The target is a bacterial KfrB domain-containing protein.

Target sequence: MKQRVLVMNGQRLLQNEQGGQWATSKVDKAGVIKPGIYDIYLAGDADKAKTYAGVIVHADGVSVYQQVGKTLIKHAASDFAKVPGTGIDTSVSYEDGQAHSSSASVKQGRKLSR

Starting nanobody, numbered sequentially along the chain: QVQLVETGGGLVQPGGSLRLSCTASGFTFSDYYMYWVRQAPGKGLEWLSEIEAGSSTASYADSVKGRFTISRDNAKNTLYLQMNSLQPDDTAVYFCAKSDKKGGVQVSSFDYWGQGTQVTVSS

Structure prediction before any mutation:
């Protein structure tokens, strides 16, 4: 069963393909996901040697899907101690096979130089 | 400047038909996938249909399959939605939308849509 995420008008539509046709199974808030079509069934597996920055467009009990530019990266949900939230701009890196995530907007606090 | 303008909405009795039009300008219409979406009162957006660039290949939501037909006239830069067998649950504001999708990419953006046209199905 193919899945995609469609974002319109501030809403996130989770869609499943059946018999060549798309049907919406869930509607919720888009968060910071930009309007568009996210073909998560085409997502490539994460390279654990890399750090990825981008918005989480979908997460379930098996997988976490992240937009990185015009590509989609699939992370295993079991690699996270806590699965990152959908609709949040997120940085994901790996250490010893474990995924670590942080909100990208947290890094914009100027930080740290007080 | 990209514009999408929907027309053809109105009041219709159950079982009736309407044809919506979406006139496009400011881009090469035939290069892009086009979409119909609706929003019923108090409800979220419902994606209804999409039509591929350069072909007649179309997809439909289960709620409208067999009743609605998406089509395009690339010479007139116009997208259509023929709506047959309308029922009260089809009452909504109907929007056309454009994405930058031209083929099998992983991420496509919705970059423009119109202001919508009201369809009311009532006896």
């Amino acid at each position: 069963m193919k899945q995609r995420v469609l974002v319109m008008n501030g809403q996130r539509l989770l869609q499943n393909e059946q018999g060549g046709q798309w049907a919406t199974s869930k509607v919720d808030k888009a968060g910071v996901i930009k309007p568009g079509i996210y073909d998560i069934y085409l997502a490539g597996d994460a390279d654990k040697a890399k750090t990825y920055a981008g918005v989480i467009v979908h997460a379930d009990g098996v997988s976490v899907y992240q937009q990185v530019g015009k590509t989609l990266i699939k992370h295993a949900a079991s690699d996270f101690a806590k699965v990152p939230g959908t609709g949040i701009d997120t940085s994901v890196s790996y250490e010893d096979g474990q995924a670590h995530s942080s909100s990208a907007s947290v890094k914009q606090g100027r930080k740290l130089s007080r | 400047q990209v514009q999408l303008v929907e027309t053809g909405g109105g009041l219709v009795q159950p079982g009736g038909s309407l044809r919506l039009s979406c006139t496009a300008s400011g881009f090469t219409f035939s290069d892009y996938y086009m979409y119909w979406v609706r929003q019923a009162p108090g409800k979220g957006l419902e994606w209804l249909s999409e039509i591929e660039a350069g072909s007649s290949t179309a997809s439909y939501a289960d709620s409208v399959k067999g009743r609605f037909t998406i089509s395009r006239d690339n010479a007139k830069n116009t997208l259509y939605l023929q709506m047959n067998s309308l029922q009260p649950d089809d009452t909504a504001v109907y929007f056309c939308a454009k994405s930058d999708k031209k083929g099998g990419v992983q991420v496509s953006s919705f970059d423009y849509w119109g202001q919508g046209t009201q369809v009311t199905v009532s006896s």

Every structure and binding outcome here comes from computation, not measurement.

## S108A

What happens when S108A removes a hydroxyl from the binder's CDR3 loop? The mutation is computed to be favorable, and this variant becomes the template for further mutations. Alanine keeps serine's backbone hydrogen bond with target Ile37, so the hydroxyl seems dispensable. Elsewhere, binder Ser59 gains contact with target Trp22 while binder Trp113 leaves target Met8, so the source of the benefit is uncertain.

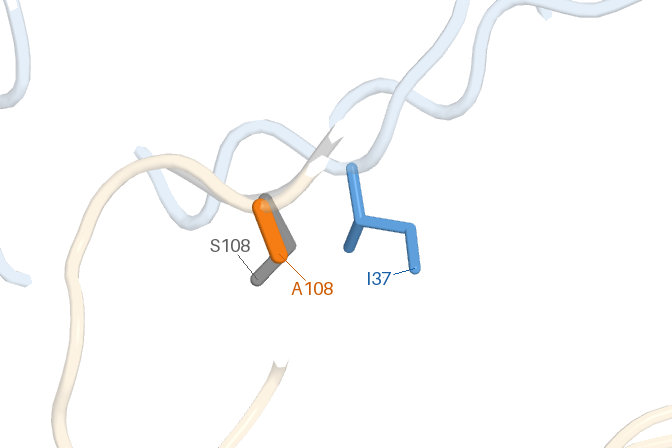
S108A beside target Ile37, with the old side chain gray, the new one orange and the target blue. Throughout, dashed lines are the polar contacts of just the one model drawn; the text follows the consensus of the predictions, so the two can differ.

## Q106M

Can methionine stand in for glutamine in CDR3? Q106M is predicted to weaken binding. Methionine still lies against target Leu42, Thr71 and Leu72 and keeps the backbone bond with Asp39. It has no amide, however, and the resulting loss of hydrogen bonds to the Leu42 and Leu72 backbones probably explains the cost.

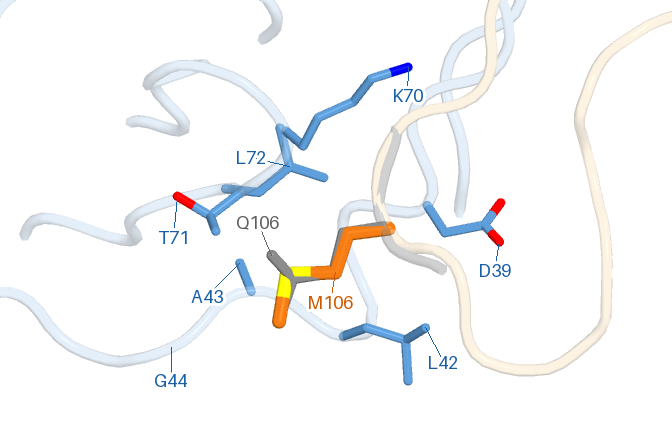
Q106M with target Asp39, Leu42, Thr71 and Leu72.

## S59D

How does a negative charge in CDR2 fare? S59D is computed to be strongly unfavorable. Like serine, aspartate touches target Gln21 and Trp22 and hydrogen-bonds to the Trp22 backbone, so local contacts offer no explanation. Farther away, binder Lys101 now approaches target Arg4, a possible source of repulsion.

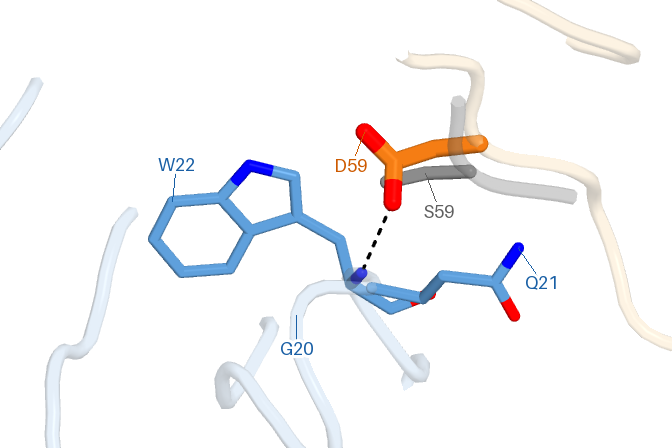
S59D with target Gly20, Gln21 and Trp22.

## K101T

What if K101T removes a positive charge from CDR3? Predicted binding weakens. Lysine forms a salt bridge with target Asp39, whereas the short, neutral threonine finds no lasting partner. Binder Val107 also loses touch with target Gln67.

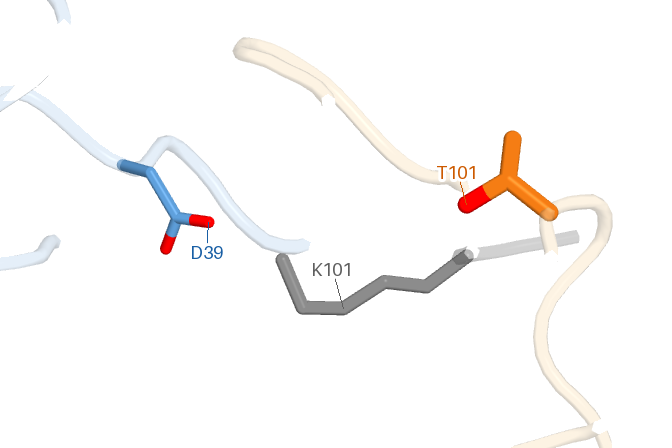
K101T with target Asp39.

## V107M

Does a longer hydrophobic side chain suit CDR3 position 107? V107M is predicted to weaken binding greatly. Valine nestles against target Tyr38, Gln67, Lys70 and Leu72, and methionine touches all of these plus Thr71. The contacts alone do not explain the drop, though compact, branched valine may fit better or hold the loop steadier.

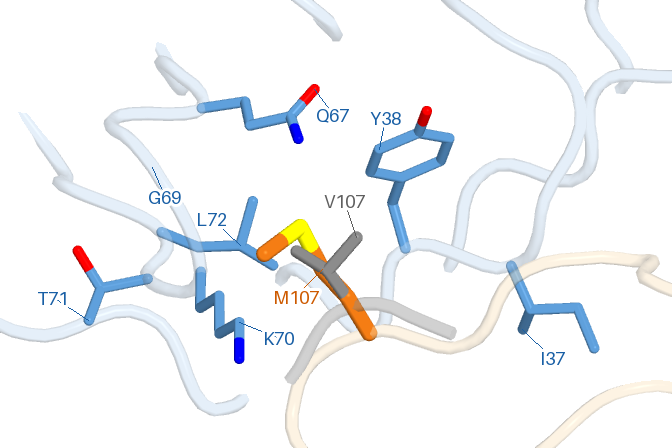
V107M with target Tyr38, Gln67, Lys70, Thr71 and Leu72.

## Q106Y

What does an aromatic ring do at binder position 106? Q106Y is computed to be highly unfavorable. Tyrosine keeps the backbone bond with target Asp39 and still touches Leu42, but loses the packing against Thr71 and Leu72. As with methionine, the hydrogen bonds to the Leu42 and Leu72 backbones disappear, again suggesting that glutamine's amide matters.

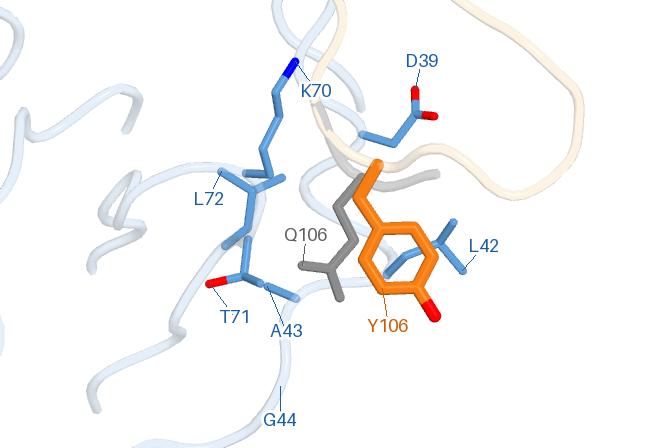
Q106Y with target Asp39, Leu42, Thr71 and Leu72.

## F110L

Can leucine take over from phenylalanine in CDR3? With F110L, predicted binding is much weaker. The ring covers a largely nonpolar patch of target Leu6, Met8, Gly36 and Ile37. Leucine gains a backbone hydrogen bond with target Pro35 but no longer reaches Leu6 or Ile37, so it probably leaves the patch underfilled.

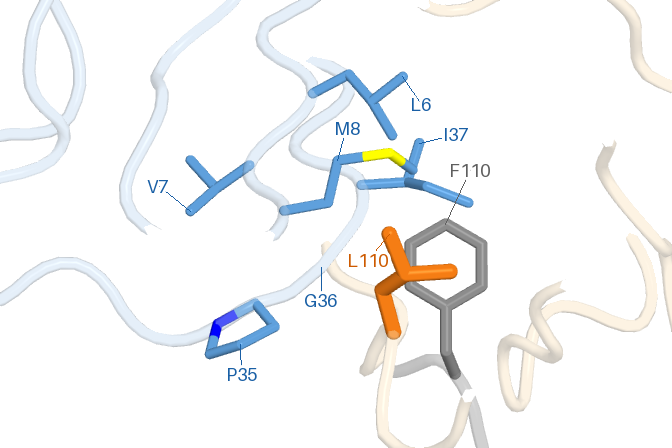
F110L with target Leu6, Met8, Pro35, Gly36 and Ile37.

## D111Y

What follows when D111Y replaces the next CDR3 residue with tyrosine? The computed effect is strongly unfavorable. Neither residue holds a stable contact with the target, yet binder Ser59 loses target Gln21 and binder Val107 loses target Gln67. The cause is unclear, although aspartate may help shape the loop.

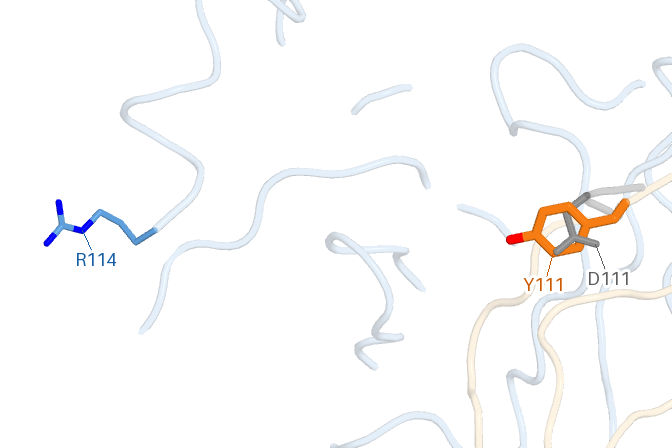
D111Y with target Arg114.

## F110Q

How does a polar side chain fare at binder position 110? F110Q is predicted to weaken binding sharply. The variant cannot be placed reliably on the target, so its contacts are unknown. An amide is presumably a poor substitute for a ring against target Leu6, Met8 and Ile37.

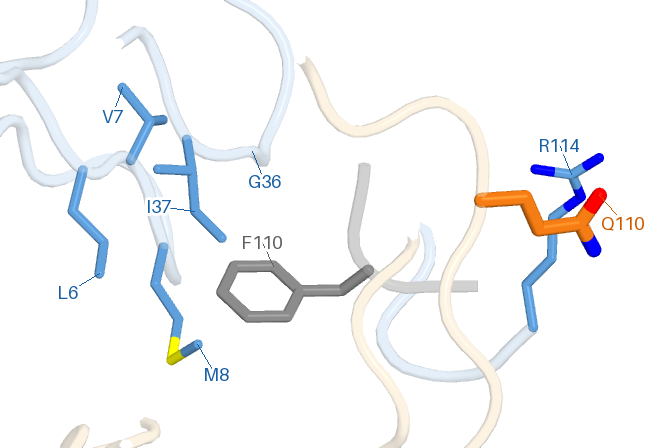
F110Q laid onto the template's pose, with target Leu6, Met8, Gly36 and Ile37.

## E50L

What comes of trading a CDR2 charge for a hydrophobic group? E50L is computed to be very unfavorable. Glutamate's salt bridge with target Arg4 is lost, and the binder sits differently, with leucine against target Leu6 and Ile37. The charge pair may help set the binder's orientation.

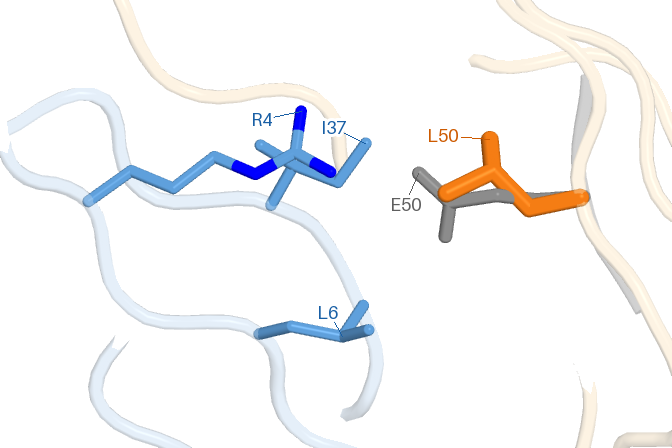
E50L with target Arg4, Leu6 and Ile37, the template laid onto the variant's pose.

## V107F

Would a ring suit binder position 107? V107F greatly weakens predicted binding. Phenylalanine retains only target Tyr38, giving up valine's contacts with Gln67, Lys70 and Leu72. Together with the methionine variant, this suggests a site sized for a small side chain.

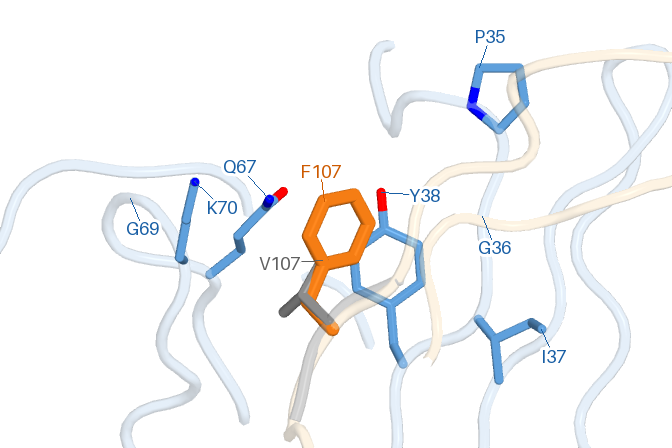
V107F with target Tyr38, Gln67 and Lys70.

## A108W

What happens when A108W places tryptophan in CDR3? Binding is predicted to be far weaker, and no dependable arrangement of the complex emerges. Alanine's backbone bonds directly to that of target Ile37, and such a close approach may leave little room for a bulky ring.

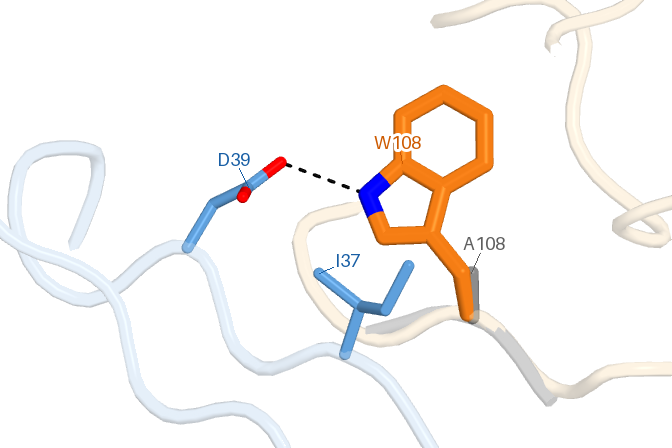
A108W with target Ile37 and Asp39.

## K101L

Can leucine serve at binder position 101? K101L is computed to be strongly unfavorable, leaving the binder's placement uncertain. Like threonine, leucine cannot form the salt bridge with target Asp39. Both results point to the value of that charge pair, though they do not reveal why leucine costs more.

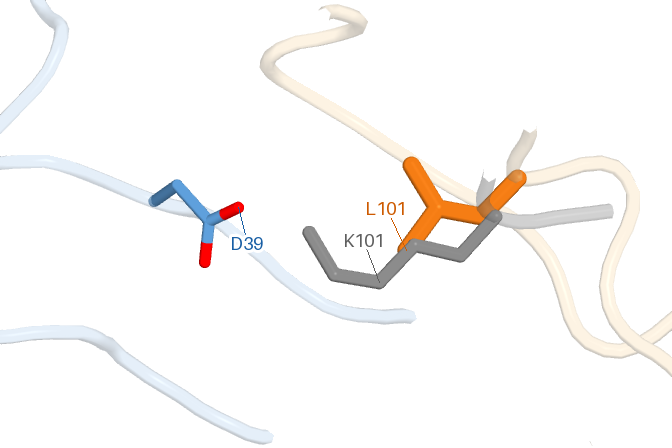
K101L with target Asp39.

## E52K

What does reversing a CDR2 charge with E52K do? It is predicted to strengthen binding, and the mutation joins S108A in the template. Glutamate has no persistent target contact, while lysine just grazes target Glu17 and Gly20. Binder Ser59 also loses contact with target Gln21. A positive charge may suit the neighborhood of Glu17 better, but so faint a contact makes this tentative.

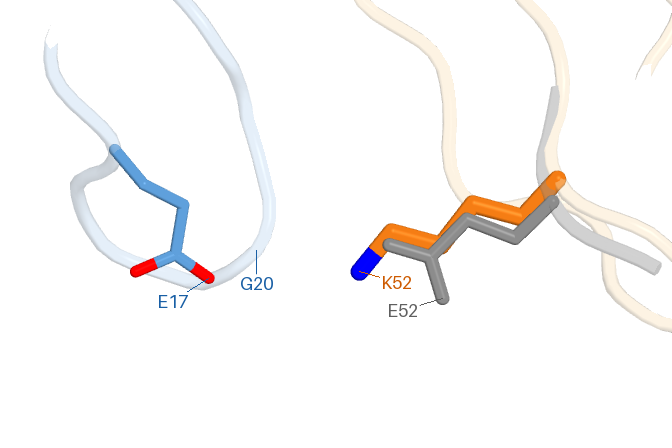
E52K with target Glu17 and Gly20.

## A108Y

How does tyrosine compare with alanine at binder position 108? A108Y is computed to be highly unfavorable. It keeps the backbone bond with target Ile37, adds packing against Ile37 and Asp39, and hydrogen-bonds to Asp39. These gains do not account for the outcome. As with tryptophan, bulk may strain the close fit of the loop.

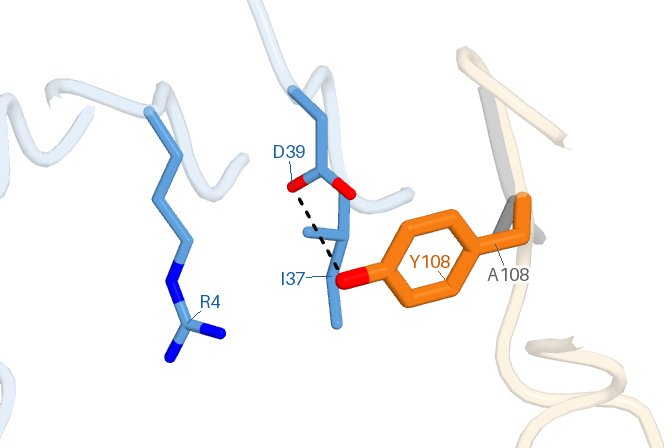
A108Y with target Arg4, Ile37 and Asp39.

## S109E

What if S109E adds a negative charge to CDR3? Predicted binding strengthens, and this variant becomes the template. Serine only brushes target Pro35 and Gly36, whereas glutamate rests against Lys34, hydrogen-bonds to Gln67 and forms a salt bridge with Lys70. Its reach and charge plausibly suit this lysine-bearing surface. Contacts shift elsewhere too: binder Trp47 gains target Arg4 and Trp22, while binder Ser59 trades its packing and backbone bond at Trp22 for contact with target Gly20.

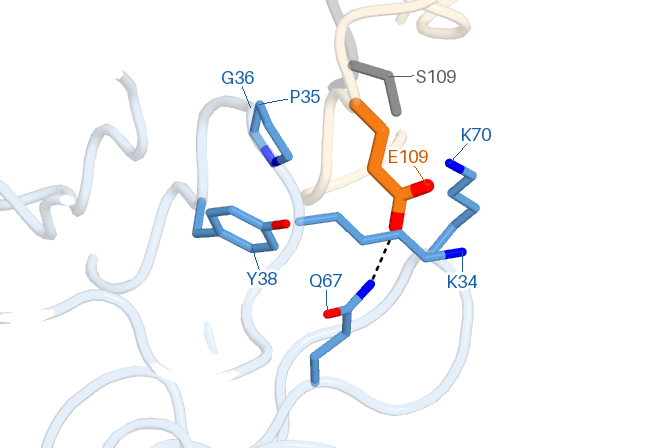
S109E with target Lys34, Pro35, Gly36, Gln67 and Lys70.

## V107E

And what does glutamate do at binder position 107? V107E is predicted to weaken binding severely, and yields no trustworthy model of the complex. Valine lies against target Tyr38, Gln67, Lys70 and Leu72. Although Lys70 is positive, burying a carboxylate beside Tyr38 and Leu72 is probably costly.

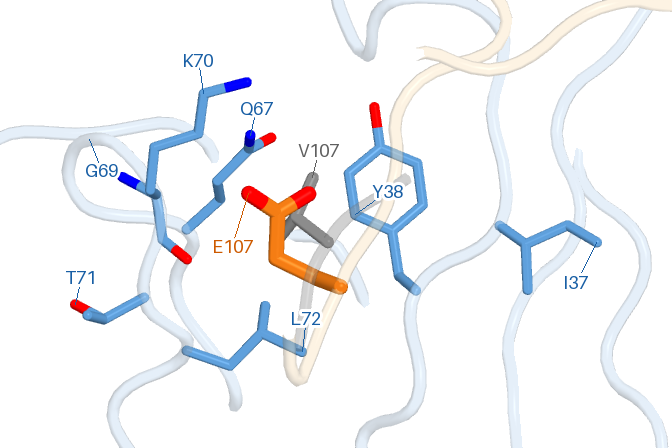
V107E with target Tyr38, Gln67, Lys70 and Leu72.

## The resulting design

The best design carries S108A, E52K and S109E. It is predicted to bind much more strongly than the starting nanobody, with a confidently modelled interface.

Final sequence: QVQLVETGGGLVQPGGSLRLSCTASGFTFSDYYMYWVRQAPGKGLEWLSEIKAGSSTASYADSVKGRFTISRDNAKNTLYLQMNSLQPDDTAVYFCAKSDKKGGVQVAEFDYWGQGTQVTVSS

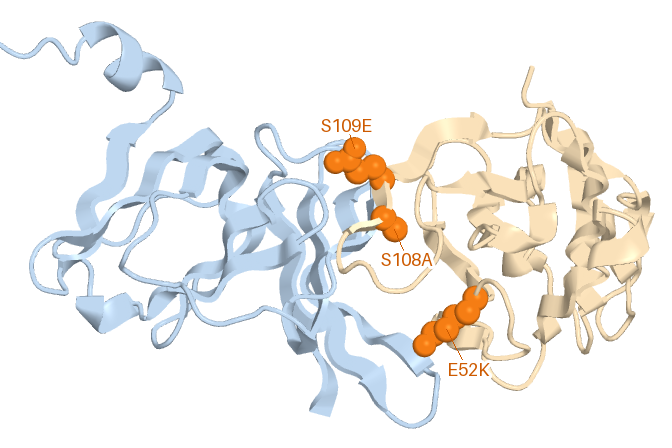
The final complex, with the target pale blue, the binder pale orange and the mutated side chains as orange spheres.

## What this target wants

The predictions favor a CDR3 that lies close along the target's backbone. Binder Gln106 supplies an amide for the backbones of target Leu42 and Leu72, and compact Val107 fits against target Tyr38 and Leu72. Small Ala108 pairs its backbone with target Ile37, while Phe110 spreads a ring over target Leu6, Met8 and Ile37. Binder framework residues Val37, Leu45, Trp47 and Trp113 also surround target Met8, though no variant tests them.

Around this core, the predictions favor complementary charges: binder Glu50 with target Arg4, binder Lys101 with target Asp39, binder Glu109 with target Lys70 and, less certainly, binder Lys52 near target Glu17.

They disfavor larger side chains at binder positions 107 and 108, a smaller or polar one at 110, and loss of the amide at 106 or the charges at 50 and 101. Aspartate at 59 and tyrosine at 111 are also computed to be costly, for less evident reasons. Matching size and charge appears to matter more here than simply adding contacts.